User: A leucine on one of the target's loops sits between two strands, with a serine on one side and a glycine and tyrosine on the other. I want to understand how an antibody Fv fits the surface around it. The target is a phage protein from Emmerichvirinae, possibly a single domain of it.

The target sequence is MKIKYVNYNYIPVDFHGICLIVPYKFKDGWVAMNDGGTVFAFINRPHSSLGYWLDDKPGFDTETIATVETDIPWCDTIVRVMK

The starting Fv is VH: QVQLTESGPGLVAPSQSLSITCTVSGFSVTDYNMHWVRQPPGKGLEWLVVILTNEKILYNSALKSRLSISKDNSKSQVFLKMNSLQTDDTAMYYCARELRTIYWGQGTTLTVSS VL: DIELTQSPATLSVTPGDSVSLSCRASQSVYDVLHWYQQKSHESPRLLIKYASESVSGIPSRFSGSGSGTDFTLSINSVETEDFGMYFCQQIHSAPVTFGGGTKLEIK

The two are predicted to dock like this:
């Protein structure tokens, strides 16, 4: 069985073994989980500070994706959307 | 234009309390982490406390029992209070805005002396 | 607490020399390490943010490298205005900590 996506506005991301769906605008971006389990998508590579991932660029180029429970330390969770 | 300006009493007797105000312009204090840092004369920098954008406060544990931080968003101000001052609290006191780029005030001197 | 150890404690150089200052963290701070210059009676001046990112208004002779635990500030062709104290800072985790500093002085 093959799966073909009908809508290219969203793409899947392998987030440490969990499949997350992100808007297509993040295709060249990153996904990372803050302390506390909230996962965000970023167009630009974020930096971490005191429990949070932050985009250091101007603009509104981030989005909340999910809440995740994991044993992975929050600071080790950043992944590229498309490998 | 981002600016931070500290103001405080200058000279205080031992056992008294310090109250220092950081007045800012060019940004909202709700949008950034606001830190207090001090520097004793001829010595290194020592971090004191931060109030985060979500209102959580993180303290230097050695000083936590003597410190408090608050802010007044309508006045664009952040406040530091420190109790039970001793001579080794003599230092330059700085406020700093964190996140993205970091900005420091010019500092205000506190001397604790009888 | 994350300890930042700076070395050397003092660098004596002639203007025109190139130098490297070391900052070592006791545990990983990822890239959340910032470099400052401080002259007598002045507030810290941010030189490099996030280990290697440039700061507006800072001369290009300043550069940073490293990640994790080992970080370097490089000054290519030191100028007389560069003499002073240099500190690293981590803001990865509380408590926020600073290095003990490196004094850059004229030989």
């Amino acid at each position: 069985m093959k799966i073909k996506y009908v809508n290219y506005n969203y793409i899947p991301v392998d987030f440490h073994g969990i499949c997350l769906i992100v808007p297509y605008k993040f295709k060249d971006g990153w996904v990372a989980m803050n302390d506390g389990g909230t996962v965000f998508a970023f167009i630009n590579r974020p930096h971490s500070s005191l429990g949070y991932w932050l985009d250091d660029k101007p603009g509104f180029d981030t989005e909340t994706i999910a809440t995740v429970e994991t044993d992975i330390p929050w600071c080790d969770t950043i992944v590229r959307v498309m490998k | 234009q981002v600016q931070l300006t500290e103001s405080g009493p200058g000279l205080v007797a031992p056992s008294q309390s310090l109250s220092i105000t950081c007045t800012v312009s060019g940004f909202s204090v709700t949008d950034y982490n606001m830190h207090w840092v001090r520097q004793p004369p001829g010595k290194g920098l020592e971090w004191l406390v931060v109030i985060l954008t979500n209102e959580k406060i993180l303290y230097n544990s050695a000083l936590k029992s003597r410190l408090s931080i608050s802010k007044d968003n309508s006045k664009s101000q952040v406040f530091l209070k420190m109790n039970s001052l001793q001579t080794d609290d003599t230092a330059m006191y700085y406020c700093a805005r964190e996140l993205r780029t970091i900005y420091w005030g010019q500092g205000t001197t506190l001397t604790v002396s009888s | 607490d994350i300890e930042l150890t700076q070395s050397p404690a003092t660098l004596s150089v002639t203007p025109g020399d190139s130098v490297s200052l070391s900052c070592r963290a006791s545990q990983s701070v990822y890239d959340v390490l910032h470099w400052y210059q401080q002259k007598s009676h002045e507030s810290p001046r941010l030189l490099i943010k996030y280990a290697s990112e440039s700061v507006s208004g800072i001369p290009s002779r300043f550069s940073g490298s490293g990640s994790g635990t080992d970080f370097t500030l490089s000054i290519n062709s030191v100028e007389t205005e560069d003499f002073g104290m240099y500190f690293c800072q981590q803001i990865h985790s509380a408590p926020v900590t600073f290095g003990g500093g490196t004094k850059l002085e004229i030989k």

Reply: That leucine is target L50, and the site spans target H47 to P58 and P73 to D76. I mark antibody residues as heavy or light, numbered sequentially along each chain. All structures and outcomes here are computed predictions, not measurements. Each design is made from the incumbent, the best so far, and compared with it.

User: What is the predicted effect on binding of heavy R100H, in CDR-H3?

Reply: Neutral. The arginine lies against target D56. Histidine keeps that contact, adds a hydrogen bond to it and touches target L54, yet brings no net gain. The starting design remains the incumbent.

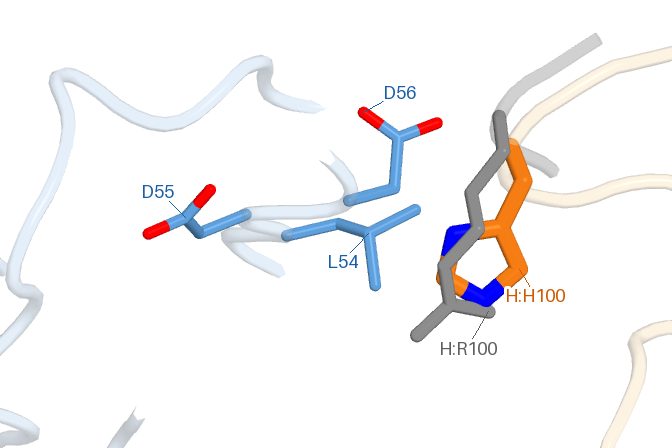
Heavy R100H beside target L54, D55 and D56, with the old side chain gray, the new one orange and target residues blue. In every panel, a dashed line is a polar contact in that particular model; some don't hold up in repeat predictions, and the text doesn't count them.

User: With heavy R100K instead, would the modelled antibody hold on more firmly?

Reply: No, about as firmly as before. Lysine also rests on target D56 and makes a backbone hydrogen bond with it. This acidic spot seems to accept several basic or hydrogen-donating side chains. Arginine stays.

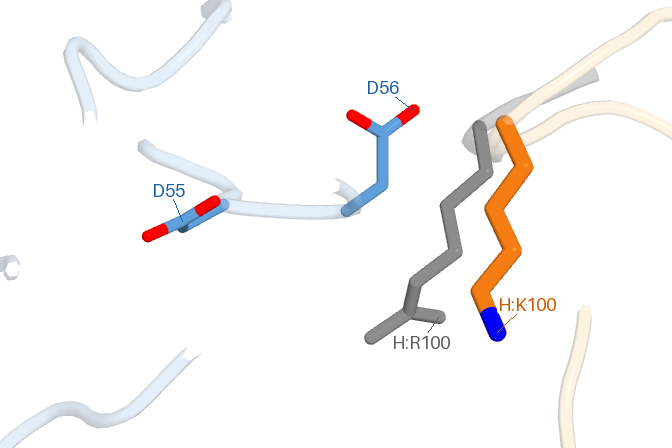
Heavy R100K with target D55 and D56.

User: Does light S93P, in CDR-L3, raise, lower or preserve predicted binding?

Reply: It lowers it. The serine only grazes target L50, but with proline the complex has no reliable placement. Proline restricts the backbone and may disturb neighbouring light H92, which makes a main-chain hydrogen bond to L50. The edit is dropped.

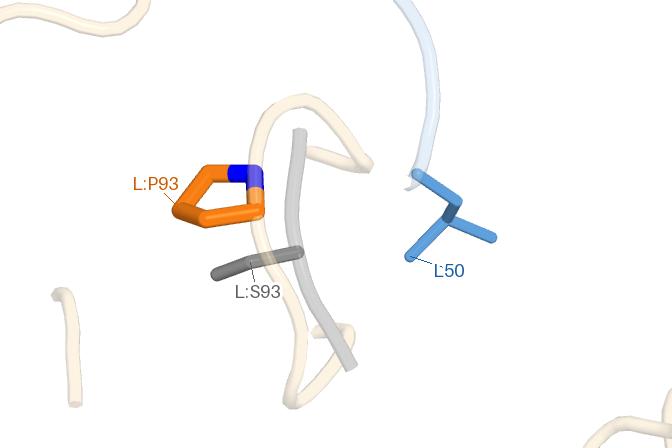
Light S93P near target L50.

User: Is predicted binding gained or reduced with heavy R100Y plus light Y50S, in CDR-L2?

Reply: Reduced. The pair removes the arginine beside target D56 and the aromatic ring against target H47. The resulting pose is too uncertain to read new contacts from, and I can't assign the loss to either edit. Neither is kept.

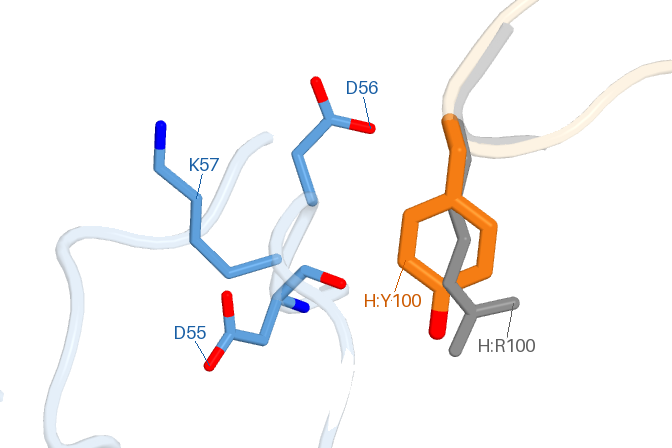
Heavy R100Y near target D55, D56 and K57, with the variant laid onto the earlier design's pose.

User: Is the light S93Q design expected to bind more tightly than the incumbent?

Reply: No, about as tightly. Glutamine brushes target L50 much as serine does, while light E53 stops resting against target H47. Tolerance of this longer side chain supports the idea that proline's problem lies in the backbone. Serine stays.

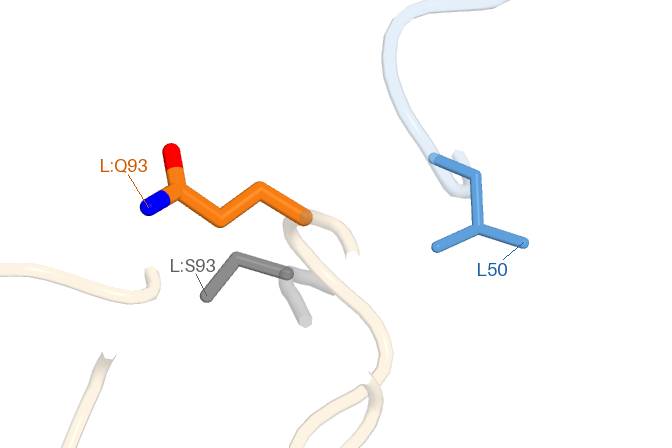
Light S93Q near target L50.

User: What is the computed effect of heavy T101K, in CDR-H3?

Reply: Neutral. Threonine is only just in reach of target D56. Lysine could in principle pair with that aspartate, but it finds no lasting contact with the target. The incumbent stands.

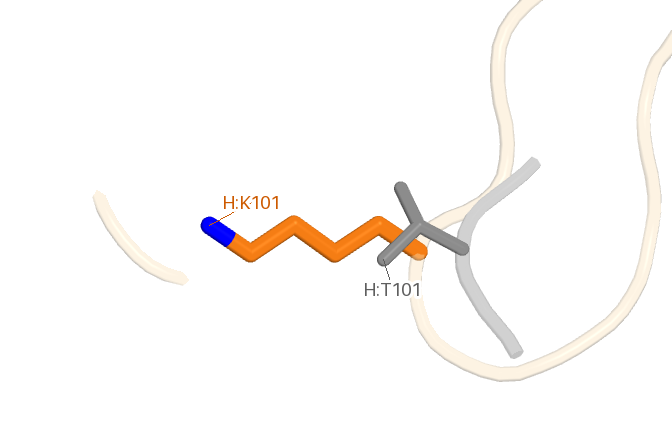
Heavy T101K, with no target residue close enough to be drawn.

User: Would heavy T101S give a firmer predicted hold?

Reply: No, much the same, so it isn't adopted. Serine gives up the faint contact with target D56. Light D31 and E53 also lose their hydrogen bonds to target H47, and E53 its packing there, which suggests those contacts contribute little.

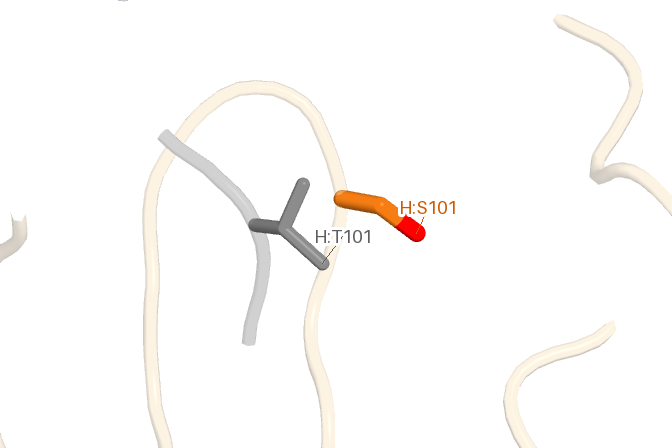
Heavy T101S, with no target residue within drawing range.

User: Does heavy N33W, in CDR-H1, raise, lower or preserve modelled binding?

Reply: It raises it. Asparagine hardly reaches target L50, whereas tryptophan lies against S49, L50, Y52 and L54. Its broad ring probably helps by covering this largely hydrophobic patch.

Around it, heavy K56 gains a hydrogen bond to target Y52, heavy L58 meets L50, and heavy R100 meets H47. Light D31 and E53 again let go of H47. This design becomes the incumbent.

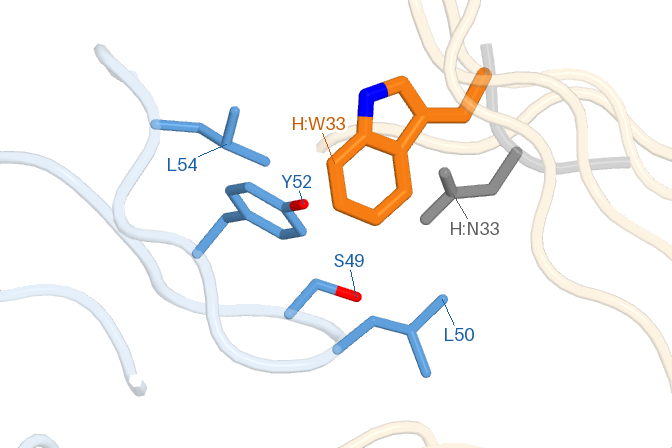
Heavy N33W with target S49, L50, Y52 and L54.

User: Is computed binding gained or reduced with light I91V, in CDR-L3?

Reply: Neither; it's essentially unchanged. Valine, one carbon smaller, keeps both the packing and the main-chain hydrogen bond with target L50. A backbone hydrogen bond to target S49 goes, as do light Y30's hydrogen bond and packing with target D76, at no evident cost. Isoleucine stays.

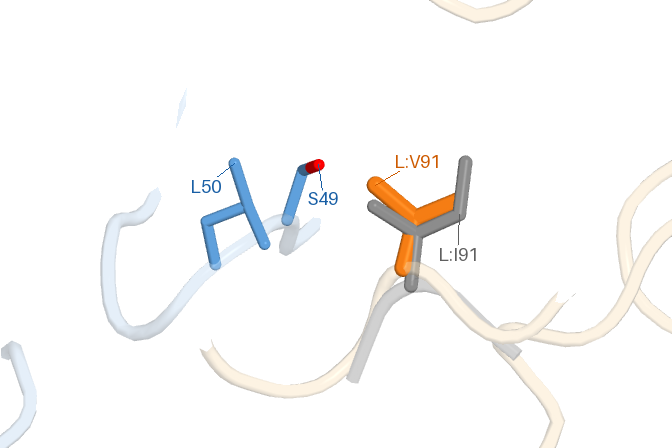
Light I91V with target S49 and L50.

User: Is the design with heavy L99R, in CDR-H3, predicted to bind more tightly than the incumbent?

Reply: Yes, more tightly. Leucine touches only target L54. Arginine keeps that contact, extends along D56, K57 and P58, and hydrogen-bonds to the backbone of D55. It also makes a backbone hydrogen bond with target H47. A long chain with a hydrogen-donating tip seems to suit this stretch, which runs from hydrophobic to polar. The edit is carried forward with heavy W33.

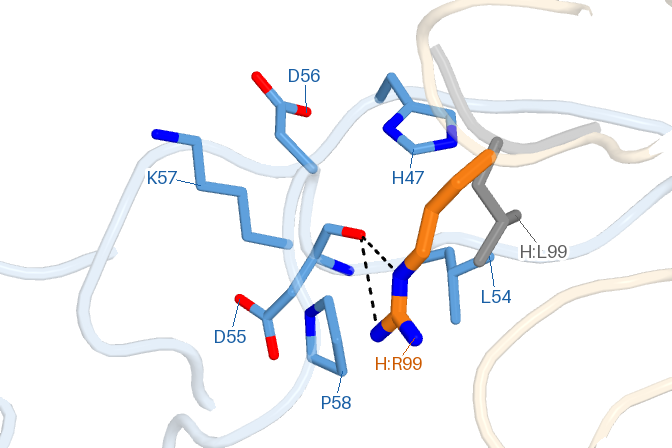
Heavy L99R with target H47, L54, D55, D56, K57 and P58.

User: What effect is expected from light V32D, in CDR-L1?

Reply: A neutral one. Aspartate turns valine's glancing contact with target S48 into a hydrogen bond. Meanwhile light I91 shifts its packing from target L50 to S49 and loses its backbone bond to S49, and heavy R99 gains a bond to the backbone of target K57. The backbone bond with target H47 passes from heavy R99 to R100. These exchanges may cancel, and valine stays.

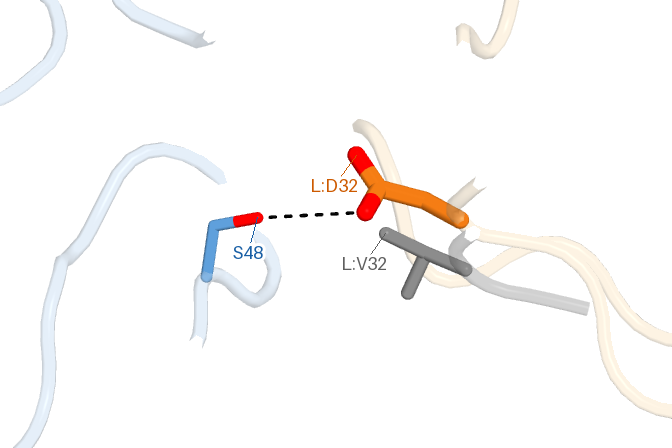
Light V32D with target S48.

User: With heavy N54S, in CDR-H2, would the predicted grip be firmer?

Reply: No, about as firm. Asparagine hydrogen-bonds to target Y52 in the starting design but only skims it in the incumbent, so serine has little to lose by making no stable contact. Heavy Y32 leaves target P58, heavy R99 leaves K57, and the H47 bond again moves to heavy R100. The incumbent is unchanged.

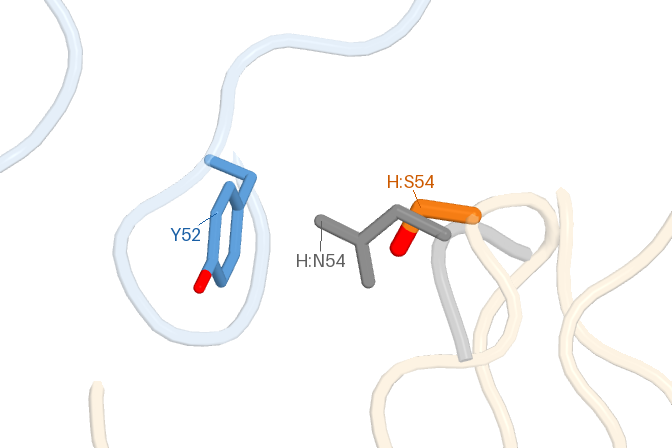
Heavy N54S near target Y52.

User: Do light Y30F, in CDR-L1, and light Y50L together raise, lower or preserve predicted binding?

Reply: They lower it. Phenylalanine still covers target C75 and D76 and adds P73, but has no hydroxyl to bond with D76. Leucine scarcely reaches target H47, where tyrosine both packs and hydrogen-bonds to the backbone of S48.

Either loss could matter. Both designs that replace light Y50 do worse, but each carries a second edit. Both tyrosines stay.

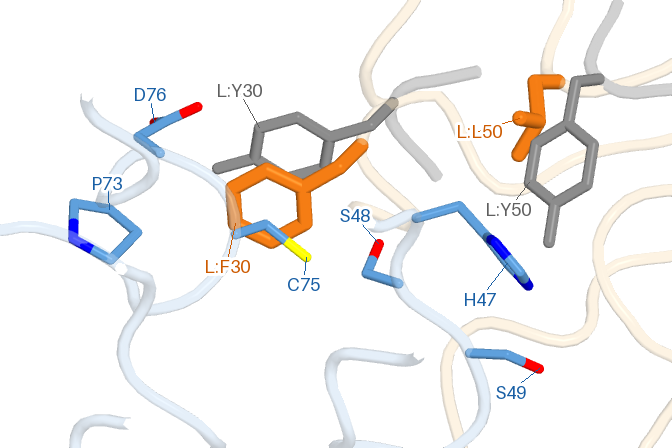
Light Y30F and Y50L with target H47, S48, S49, P73, C75 and D76.

User: Is modelled binding gained or reduced with heavy L52E, in CDR-H2?

Reply: Reduced. Leucine sits against target Y52, while glutamate makes only marginal contact, and light I91 loses its backbone bond to target S49. A carboxylate is probably a poor replacement for a nonpolar side chain at the edge of this hydrophobic patch. Leucine is retained.

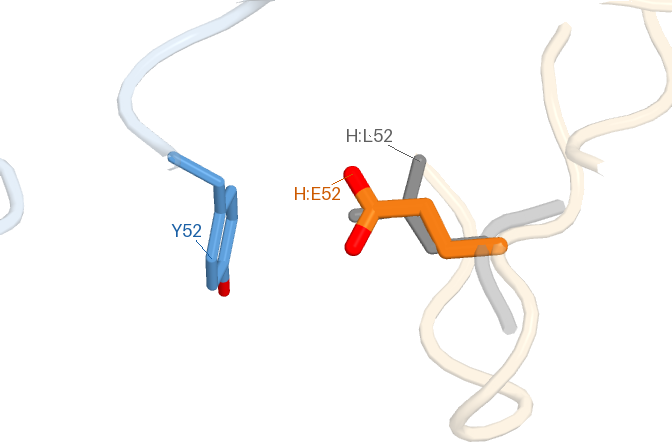
Heavy L52E near target Y52.

User: Is the heavy R99V design expected to bind more tightly than the incumbent?

Reply: No, less tightly. Valine touches only target L54, losing the contacts with D56, K57 and P58 and the hydrogen bonds with D55 and H47. Leucine has the same limited reach here, so arginine's advantage likely comes from its length and polar tip. Arginine stays.

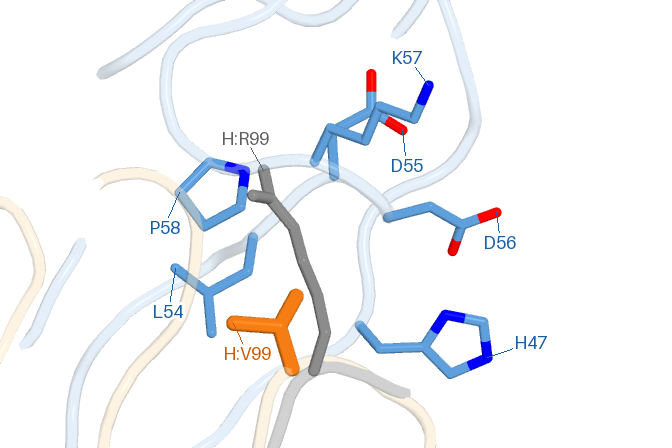
Heavy R99V with target H47, L54, D55, D56, K57 and P58.

User: What is the predicted effect of light Y30W together with light H92L, in CDR-L3?

Reply: Positive. Tryptophan keeps tyrosine's contacts with target C75 and D76 and extends to P73. Unlike phenylalanine, it has a hydrogen-bond donor, and the bond to D76 survives. Leucine at light 92 gives up histidine's contact with target C75, stays against W74, and adds a main-chain hydrogen bond with G51 to the one with L50.

Heavy Y32's contact with target P58 and light I91's bond to S49 are lost, and the H47 bond moves to heavy R100. A closer fit to the target's P73 to D76 loop may explain the gain, though neither edit can be credited alone. Both join the incumbent.

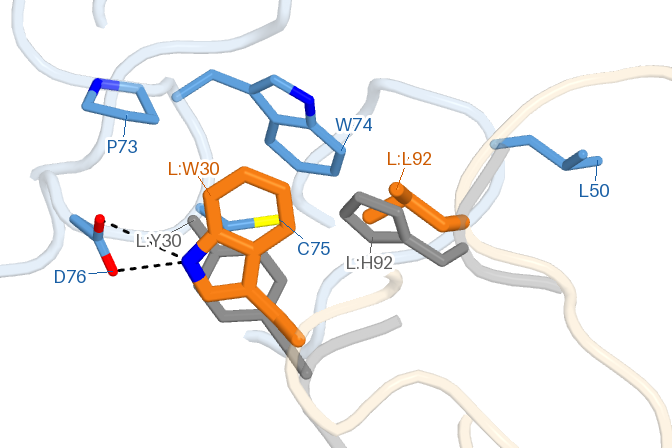
Light H92L and Y30W with target L50, P73, W74, C75 and D76.

User: Would heavy R100D give a firmer computed hold?

Reply: No, a far weaker one. In the incumbent, arginine forms a salt bridge with target D56 and meets H47 through packing and a backbone hydrogen bond. Aspartate loses the bridge and both H47 contacts, and puts a negative charge against D56. Heavy R99 also comes away from target L54 and K57. Since histidine and lysine are tolerated in the starting design, repulsion is a likely cause beyond the loss of arginine itself. The edit is dropped.

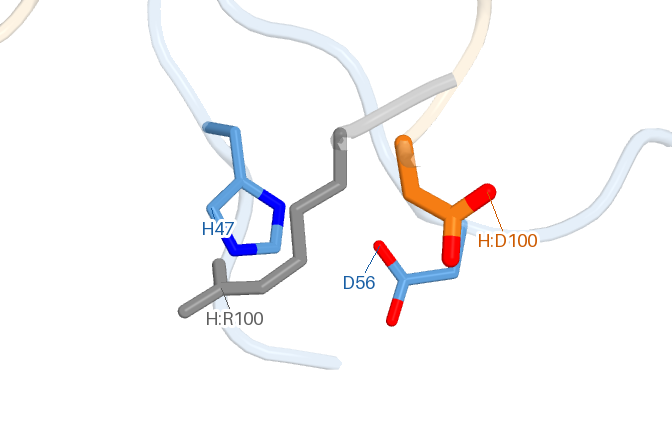
Heavy R100D with target H47 and D56.

User: Which design is best overall?

Reply: The one combining heavy N33W and L99R with light Y30W and H92L. Its predicted binding is far better than the starting design's, and its modelled interface is confident.

Its sequence is VH: QVQLTESGPGLVAPSQSLSITCTVSGFSVTDYWMHWVRQPPGKGLEWLVVILTNEKILYNSALKSRLSISKDNSKSQVFLKMNSLQTDDTAMYYCARERRTIYWGQGTTLTVSS VL: DIELTQSPATLSVTPGDSVSLSCRASQSVWDVLHWYQQKSHESPRLLIKYASESVSGIPSRFSGSGSGTDFTLSINSVETEDFGMYFCQQILSAPVTFGGGTKLEIK

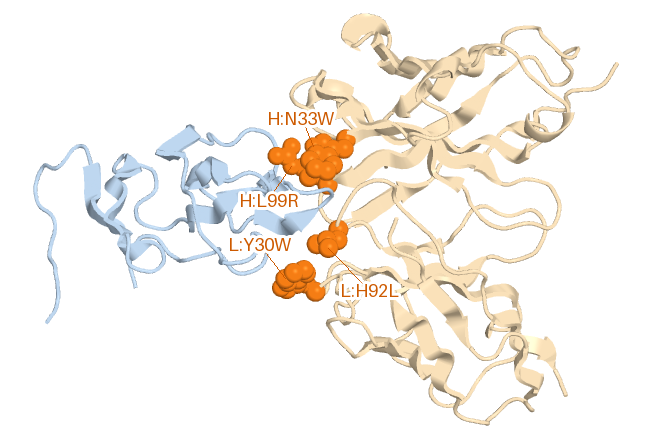
The whole final complex, with the target pale blue, the antibody pale orange and the side chains that differ from the start as orange spheres.

User: So what does this target want from a binder?

Reply: The predictions favor broad nonpolar cover over target L50, Y52 and L54: a large aromatic at heavy 33, supported by leucine at heavy 52. Heavy L58 and light I91 and V96 also surround L50, while heavy E98 and K56 hydrogen-bond to target S49 and Y52.

Along target D55 to P58, they favor a long hydrogen-bond donor at heavy 99 and a basic or hydrogen-donating side chain at heavy 100, facing D56. At target P73 to D76, they favor tryptophan at light 30 paired with leucine at light 92, with the main chain of light 91 and 92 bonded to target L50. Tyrosine at light 50, against target H47, looks worth keeping, though it is never changed alone.

They disfavor an acid at heavy 100 above all, along with glutamate at heavy 52, a short hydrophobic side chain at heavy 99 and proline at light 93.